# Refining an antibody Fv against a SmpA/OmlA domain protein

The target is a lipoprotein SmpA/OmlA domain-containing protein from Nitrospiraceae, possibly just one domain of it. Its binding site spans strands, an adjoining loop and flanking helices, mixing exposed hydrophobic side chains with many basic ones.

Target sequence: MDEFEAGIGQLTQDDLIRQFGYPQRLKKLPTGSEVWDYEFLAGNSRCVGYRVYFDENRRSQRWEPQGCRSDR

Starting Fv sequence: VH: EVQLLESGGGLVQPGGSLRLSCAASGFTFDDFAMSWVRQAPGKGLEWVSAISISGDSAYYADSVKGRFTISRDNSKNTLYLQMNSLRAEDTAVYYCVKHPGISDDDDDDDIESWGRGTTVTVSS VL: QSVLTQPPSVSEAPGQRVTIACSGSSSNIGNQYVSWYQQLPGKAPTLLIYYSNKRPSGVSDRFSGSKSGTSASLAISGLQSEDEADYYCAARQSKGFSRVFGGGTKVTVL

Here is the predicted structure of the unmutated complex.
Amino acid sequence: MDEFEAGIGQLTQDDLIRQFGYPQRLKKLPTGSEVWDYEFLAGNSRCVGYRVYFDENRRSQRWEPQGCRSDR
Amino acid sequence: EVQLLESGGGLVQPGGSLRLSCAASGFTFDDFAMSWVRQAPGKGLEWVSAISISGDSAYYADSVKGRFTISRDNSKNTLYLQMNSLRAEDTAVYYCVKHPGISDDDDDDDIESWGRGTTVTVSS
Amino acid sequence: QSVLTQPPSVSEAPGQRVTIACSGSSSNIGNQYVSWYQQLPGKAPTLLIYYSNKRPSGVSDRFSGSKSGTSASLAISGLQSEDEADYYCAARQSKGFSRVFGGGTKVTVL
């Protein structure tokens, strides 16, 4: 998780997939930007969710907290 | 209602080529990532390839890398799989798959969807 | 030689409960959601369970999914003849874009 957060702002979409796998959900917004939801399932039942926003060059720009589907 | 309709399968000799198509409707095609999954006769499911929303990134299983090319035409709501240098082990039903999206309604999941499949037979 | 391991077949009498195990590793099931698919004879697979334990609209609550450690389980309660099908588990690998499936389990109603 610290490694993931530290990468946002530097890693591209391809980098994220290579290092952290495919996101749980993704979509193109009406603005043309992509949004990816990552959920990291810890082995001790904890889950941490991130919504990641990308720039026009497919580079990660920022993230915000996102509730996990396992907590619903 | 999401609908995915594969076509372009058929009988082809080893070393031959085919191009599969998947016509999409019932959702905004160019907002979602897409993939192909195949199933050999009497066998299980195998992931083949996936493509990003923009079409700029493509990913392949090792078994098809260098021979298959996934692409999309967002103006025609169509996903493609160009299959070259076909082998007997490529014989399978090929399924088009829409990846999960992000729903504006927190109570409503935008789940994956599968097509009905198109059959590819590679035989002498 | 599937990455996820399922028993090849299970059988039970009508009305009974069956469970299907799906064994993976820390590289997939251990930190990824599991999905399950039902494939009726001669038909395409359909999504039965997603996010390890959720059912799509229209799927009977006789089907339930669970996950613990590096293993997942599908349960079918009140077994009916229309449940005769092949069942596949799936998960993404923790890294890369690849997706892995179990070898499938044929359910037979006795």

Residues are numbered sequentially along each chain, not by an antibody scheme. Binder residues are marked VH or VL, and unmarked residues belong to the target. All structures and outcomes here are computed, not measured.

In the starting model, VH covers Leu26 to Lys28 and reaches Arg69 and Arg72 with its acidic CDR-H3, while VL lies against Ile17, Tyr22 and Gln24. Each round modifies the reference, the best design so far, and is compared with it.

## Round 1: VL Y33T and VL Y51H

The predicted effect of VL Y33T with VL Y51H is strongly negative. In the reference, VL Tyr33 of CDR-L1 rests against Gln24, Glu39, Leu41 and Ser70 and hydrogen-bonds to Glu39. VL Tyr51 of CDR-L2 hydrogen-bonds to Arg25 and leans on Arg69. The variant cannot be placed reliably, but smaller side chains plausibly leave this surface poorly covered.

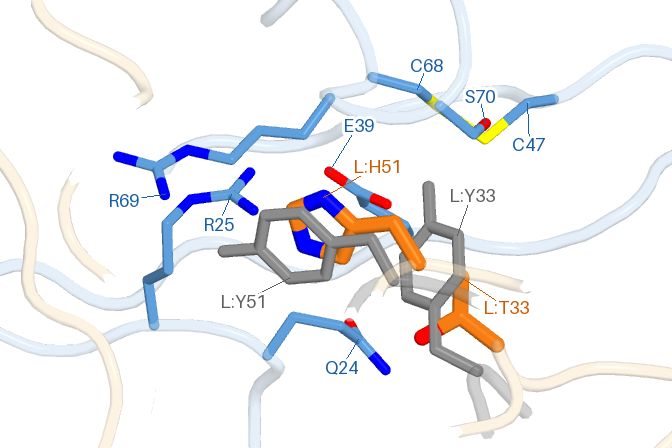
VL Y33T and VL Y51H near Gln24, Arg25, Glu39 and Arg69, with old side chains gray, new ones orange and target residues blue. Here and below, any dashes link polar atoms that lie close in one sampled model; the text follows the consensus of the predictions, so the two can differ.

## Round 2: VL N31H and VL Y51W

Pairing VL N31H with VL Y51W has a large negative predicted effect. VL Asn31 of CDR-L1 only grazes Leu41, whereas VL Tyr51 engages Arg25 and Arg69. Tryptophan is bulkier and lacks the hydroxyl, so it may fit poorly there, although the variant's binding mode is too uncertain to tell.

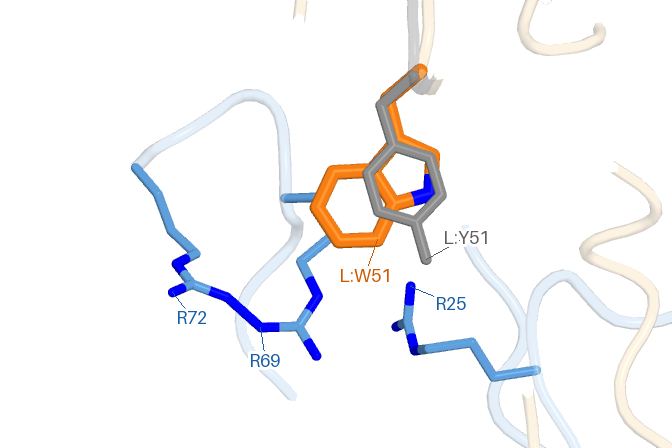
VL Y51W laid onto the reference pose, beside Arg25, Arg69 and Arg72.

## Round 3: VL R92K

VL R92K, in CDR-L3, is predicted to be about neutral. Lysine lies against Tyr22 as arginine does, suggesting that either long, basic side chain can serve. The starting design remains the reference.

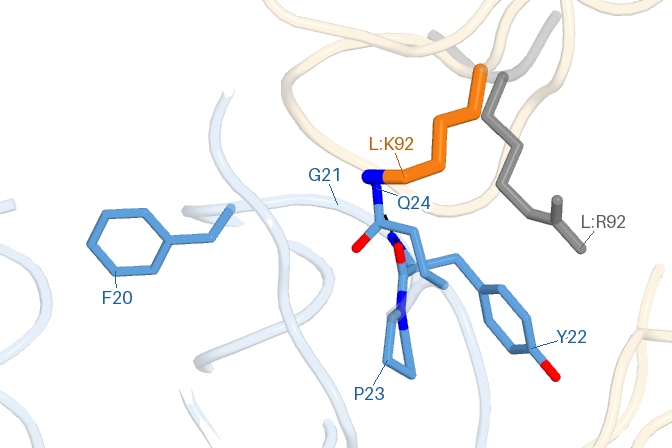
VL R92K beside the target stretch from Phe20 to Gln24.

## Round 4: VH I102L and VL Y51F

For VH I102L with VL Y51F, the predicted effect is strongly negative. VH Ile102 of CDR-H3 nestles among Arg25, Leu26, Lys27, Val35 and Asp37. Leucine branches differently, and phenylalanine lacks the hydroxyl with which VL Tyr51 can bond to Arg25. No dependable complex emerges, and either seemingly conservative substitution could be responsible.

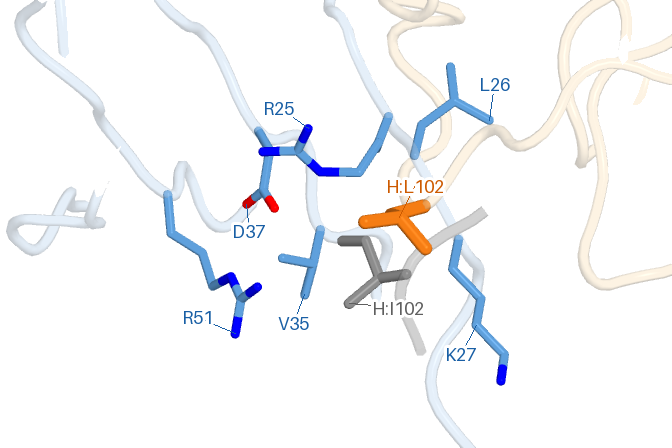
VH I102L superimposed on the reference pose, among Arg25, Leu26, Lys27, Val35 and Asp37.

## Round 5: VH G101R and VL Y33F

VH G101R and VL Y33F together have a negative predicted effect. VH Gly101 of CDR-H3 just brushes Arg25 and Leu26, so arginine would bring bulk and positive charge to an already basic strand. The VL substitution removes the hydroxyl that bonds to Glu39. Without a trustworthy model of the variant, this round cannot distinguish these possibilities.

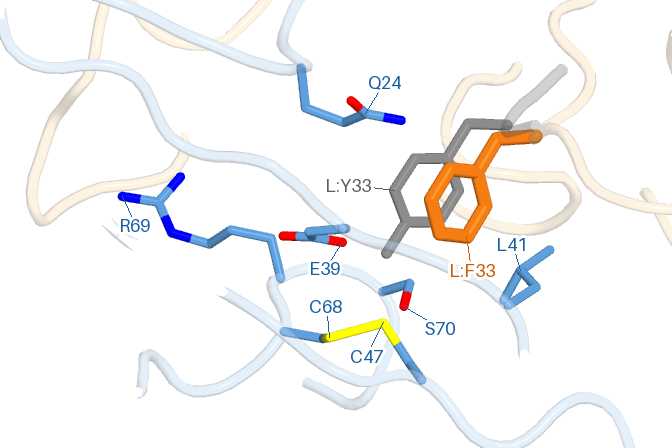
VL Y33F near Gln24, Glu39, Leu41 and Ser70.

## Round 6: VH A33V and VH G101N

With VH A33V and VH G101N, predicted binding is essentially unchanged. VH Val33 in CDR-H1 keeps alanine's contact with Leu26, and VH Asn101 adds a hydrogen bond to the Lys27 backbone. Nearby, VH Asp31 gains a salt bridge to Lys28, while VH Ile53 loses touch with Lys27. The added contacts bring no clear benefit, and neither substitution is kept.

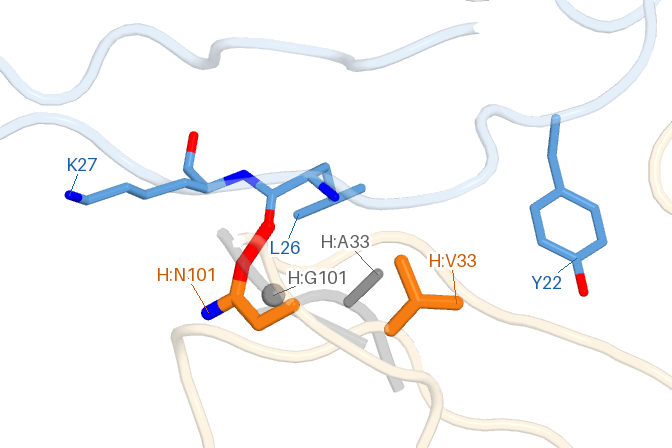
VH A33V and VH G101N alongside Tyr22, Leu26 and Lys27.

## Round 7: VL Y33F

On its own, VL Y33F has a positive predicted effect and gives the new reference. The ring still covers Gln24, Glu39, Leu41 and Ser70, so the lost hydrogen bond to Glu39 appears dispensable. Elsewhere, VH Ser103 gains a backbone hydrogen bond with Arg69, VH Asp106 forms a salt bridge with Arg72, and VL Tyr51 reaches Ser70. An unfavorable approach of VL Lys54 to Arg72 also disappears. This result points to VH G101R as the likely liability in round 5.

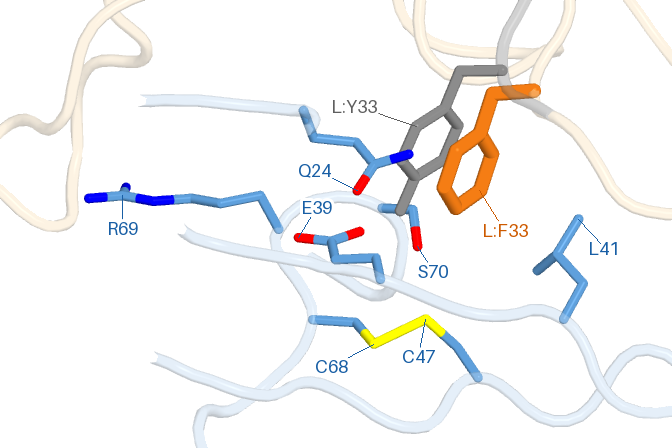
VL Y33F with Gln24, Glu39, Leu41, Arg69 and Ser70.

## Round 8: VL Y51K and VL R92Y

The predicted effect of combining VL Y51K and VL R92Y is strongly negative. VL Tyr51 now contacts Gln24, Arg25, Arg69 and Ser70, where lysine would probably meet repulsion. VL Arg92 hydrogen-bonds to the backbone of Tyr22 and Pro23, which a rigid tyrosine may not manage. The variant's own contacts are unresolved.

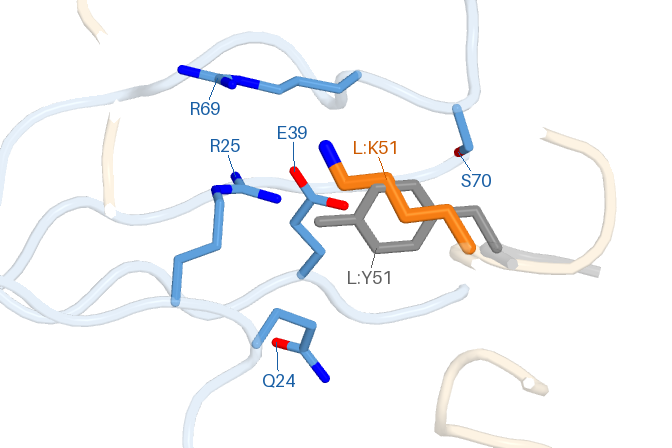
VL Y51K near Gln24, Arg25, Arg69 and Ser70.

## Round 9: VH A33S and VH P100A

Introducing VH A33S and VH P100A produces a large negative predicted effect. In the reference, VH Ala33 touches Leu26, and VH Pro100 skims Gln24 to Leu26. The variant has no well-defined placement. Serine may suit the leucine less well, or removing proline may loosen CDR-H3.

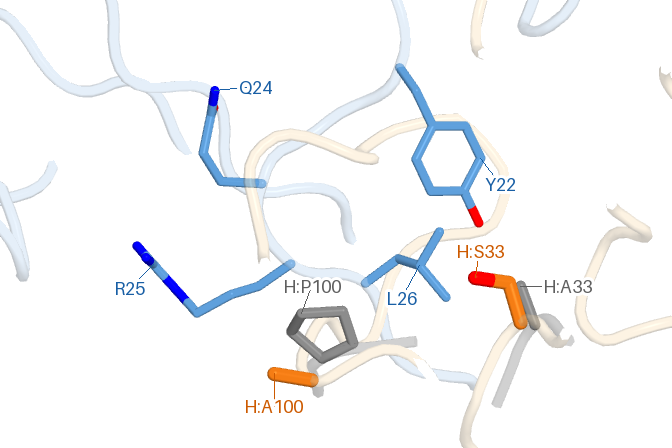
VH P100A and VH A33S overlaid on the reference pose, near Tyr22, Gln24, Arg25 and Leu26.

## Round 10: VH I53L and VH I102V

VH I53L plus VH I102V is negative in its predicted effect. In CDR-H2, VH Ile53 spans Leu26, Lys27, Lys28 and Glu34, but leucine retains only Leu26. VH Val102 keeps Leu26 and Lys27 and picks up Lys28, yet gives up Arg25, Val35 and Asp37. Isoleucine's shape and reach seem to matter at one or both positions.

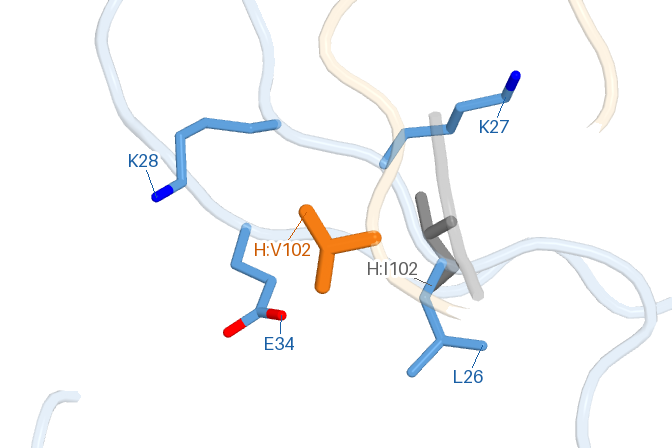
VH I102V near Leu26, Lys27, Lys28 and Glu34, with the old binder laid onto the new pose.

## Round 11: VH D56R

The charge reversal VH D56R, in CDR-H2, has a negative predicted effect. A salt bridge with Arg58 gives way to neighboring positive charges. That exchange is the likely cause, and a salt bridge gained between VH Asp30 and Lys28 does not compensate.

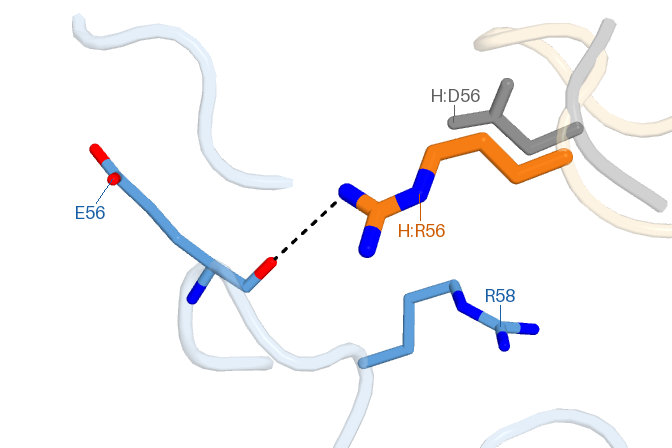
VH D56R beside the target's Glu56 and Arg58.

## Round 12: VH Y59H and VL G96W

When VH Y59H accompanies VL G96W, the predicted effect is strongly negative. VH Tyr59 of CDR-H2 hydrogen-bonds to Asp14 and rests on Ile17, while VL Gly96 of CDR-L3 bonds backbone to backbone with Ile17 and Tyr22. Tryptophan may obstruct that close approach, and histidine may fall short of Asp14, but no reliable structure confirms either idea.

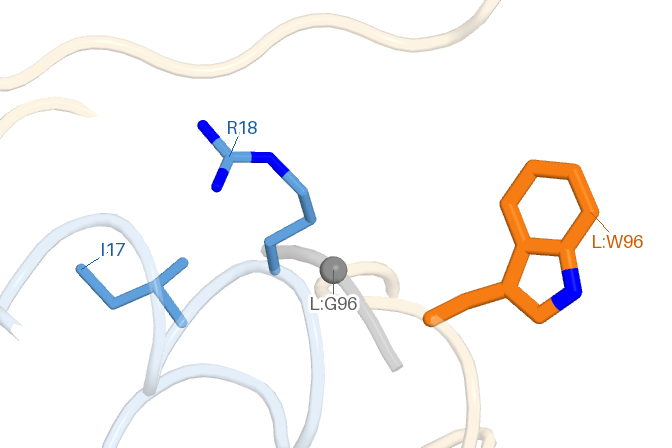
VL G96W next to Ile17 and Arg18.

## Round 13: VH D31F and VH S103E

VH D31F and VH S103E carry a large negative predicted effect. VH Asp31 of CDR-H1 lightly touches Leu26 to Lys28, and VH Ser103 of CDR-H3 makes a backbone hydrogen bond with Arg69. Losing an acid near the lysines could hurt, yet glutamate near Arg69 looks reasonable. With the variant's position uncertain, the contacts do not explain so large a loss.

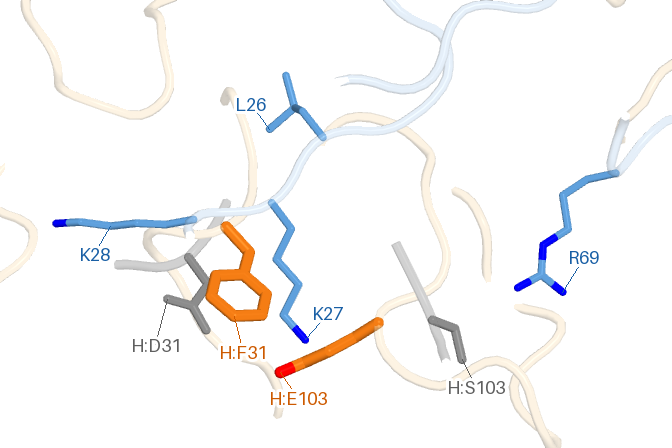
VH D31F and VH S103E placed on the reference pose, with Leu26, Lys27, Lys28 and Arg69.

## Round 14: VH H99E and VH D106Q

The predicted effect of VH H99E with VH D106Q is positive, and both CDR-H3 substitutions enter the reference. VH Glu99 stays against Tyr22 but loses histidine's hydrogen bond to it. VH Gln106 keeps a backbone hydrogen bond with Arg72 but loses the salt bridge. Although VH Asp30 gains a salt bridge to Lys28, the contact changes are mostly losses and do not readily account for the improvement.

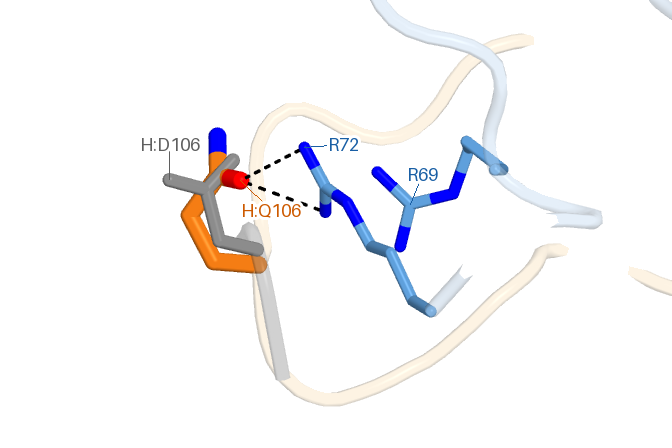
VH D106Q beside Arg69 and Arg72.

## Round 15: VH E99F and VL R92K

Together, VH E99F and VL R92K have a positive predicted effect, and both are carried forward. Where glutamate meets only Tyr22, VH Phe99 extends across Tyr22, Pro23, Arg25 and Leu26. VL Lys92 stays against Tyr22 and adds hydrogen bonds to the backbone of Phe20 and Tyr22, while VH Asp30 and VH Asp31 gain contacts with Lys28. Since VL R92K is about neutral in round 3, the ring's fit to this largely nonpolar patch is a plausible explanation, though the changed background leaves the credit uncertain.

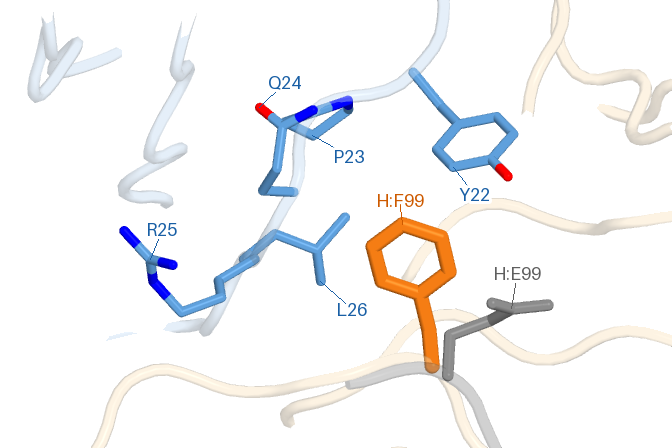
VH E99F beside Tyr22, Pro23, Gln24, Arg25 and Leu26.

## What the target wants from a binder

The best design is that of round 15, with predicted binding far better than at the start and a confidently modelled interface. Its net substitutions are VH H99F, VH D106Q, VL Y33F and VL R92K.

Final Fv sequence: VH: EVQLLESGGGLVQPGGSLRLSCAASGFTFDDFAMSWVRQAPGKGLEWVSAISISGDSAYYADSVKGRFTISRDNSKNTLYLQMNSLRAEDTAVYYCVKFPGISDDQDDDDIESWGRGTTVTVSS VL: QSVLTQPPSVSEAPGQRVTIACSGSSSNIGNQFVSWYQQLPGKAPTLLIYYSNKRPSGVSDRFSGSKSGTSASLAISGLQSEDEADYYCAAKQSKGFSRVFGGGTKVTVL

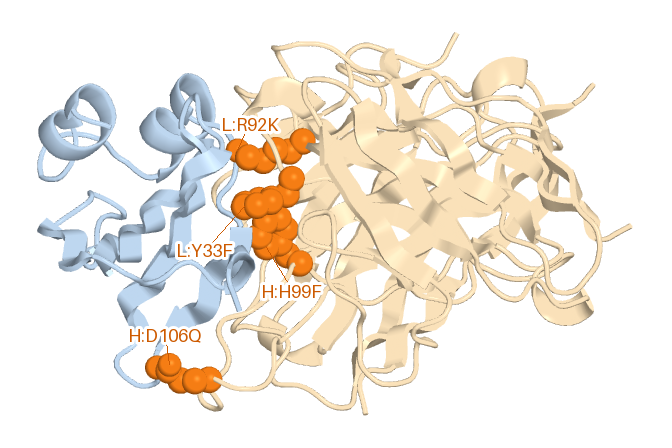
The final complex, with the target pale blue, the binder pale orange and side chains that differ from the start as orange spheres.

The predictions favor closely fitted nonpolar side chains along Tyr22 to Lys28: phenylalanine at VH 99 and isoleucines at VH 53 and VH 102, with VH Pro100 retained. Over Gln24 and Leu41, they prefer phenylalanine to tyrosine at VL 33. Tyrosine appears best kept at VL 51, although its replacements are tested only alongside other substitutions.

Around this core, the favored model holds Asp14 and Ile17 with VH Tyr59, and bonds to the backbone around Tyr22 through VL Lys92, VL Ser94 and VL Gly96, with VL Phe97 covering Ile17 and Tyr22. Aspartates at VH 30, VH 56 and VH 109 face Lys28, Arg58 and Arg69, respectively, though the salt bridge from VH 106 seems expendable.

The predictions argue against positive charge at VH 56 and probably VH 101. More tentatively, because the evidence comes from paired substitutions, they disfavor bulk at VL 96 and shortening or reshaping the central isoleucines.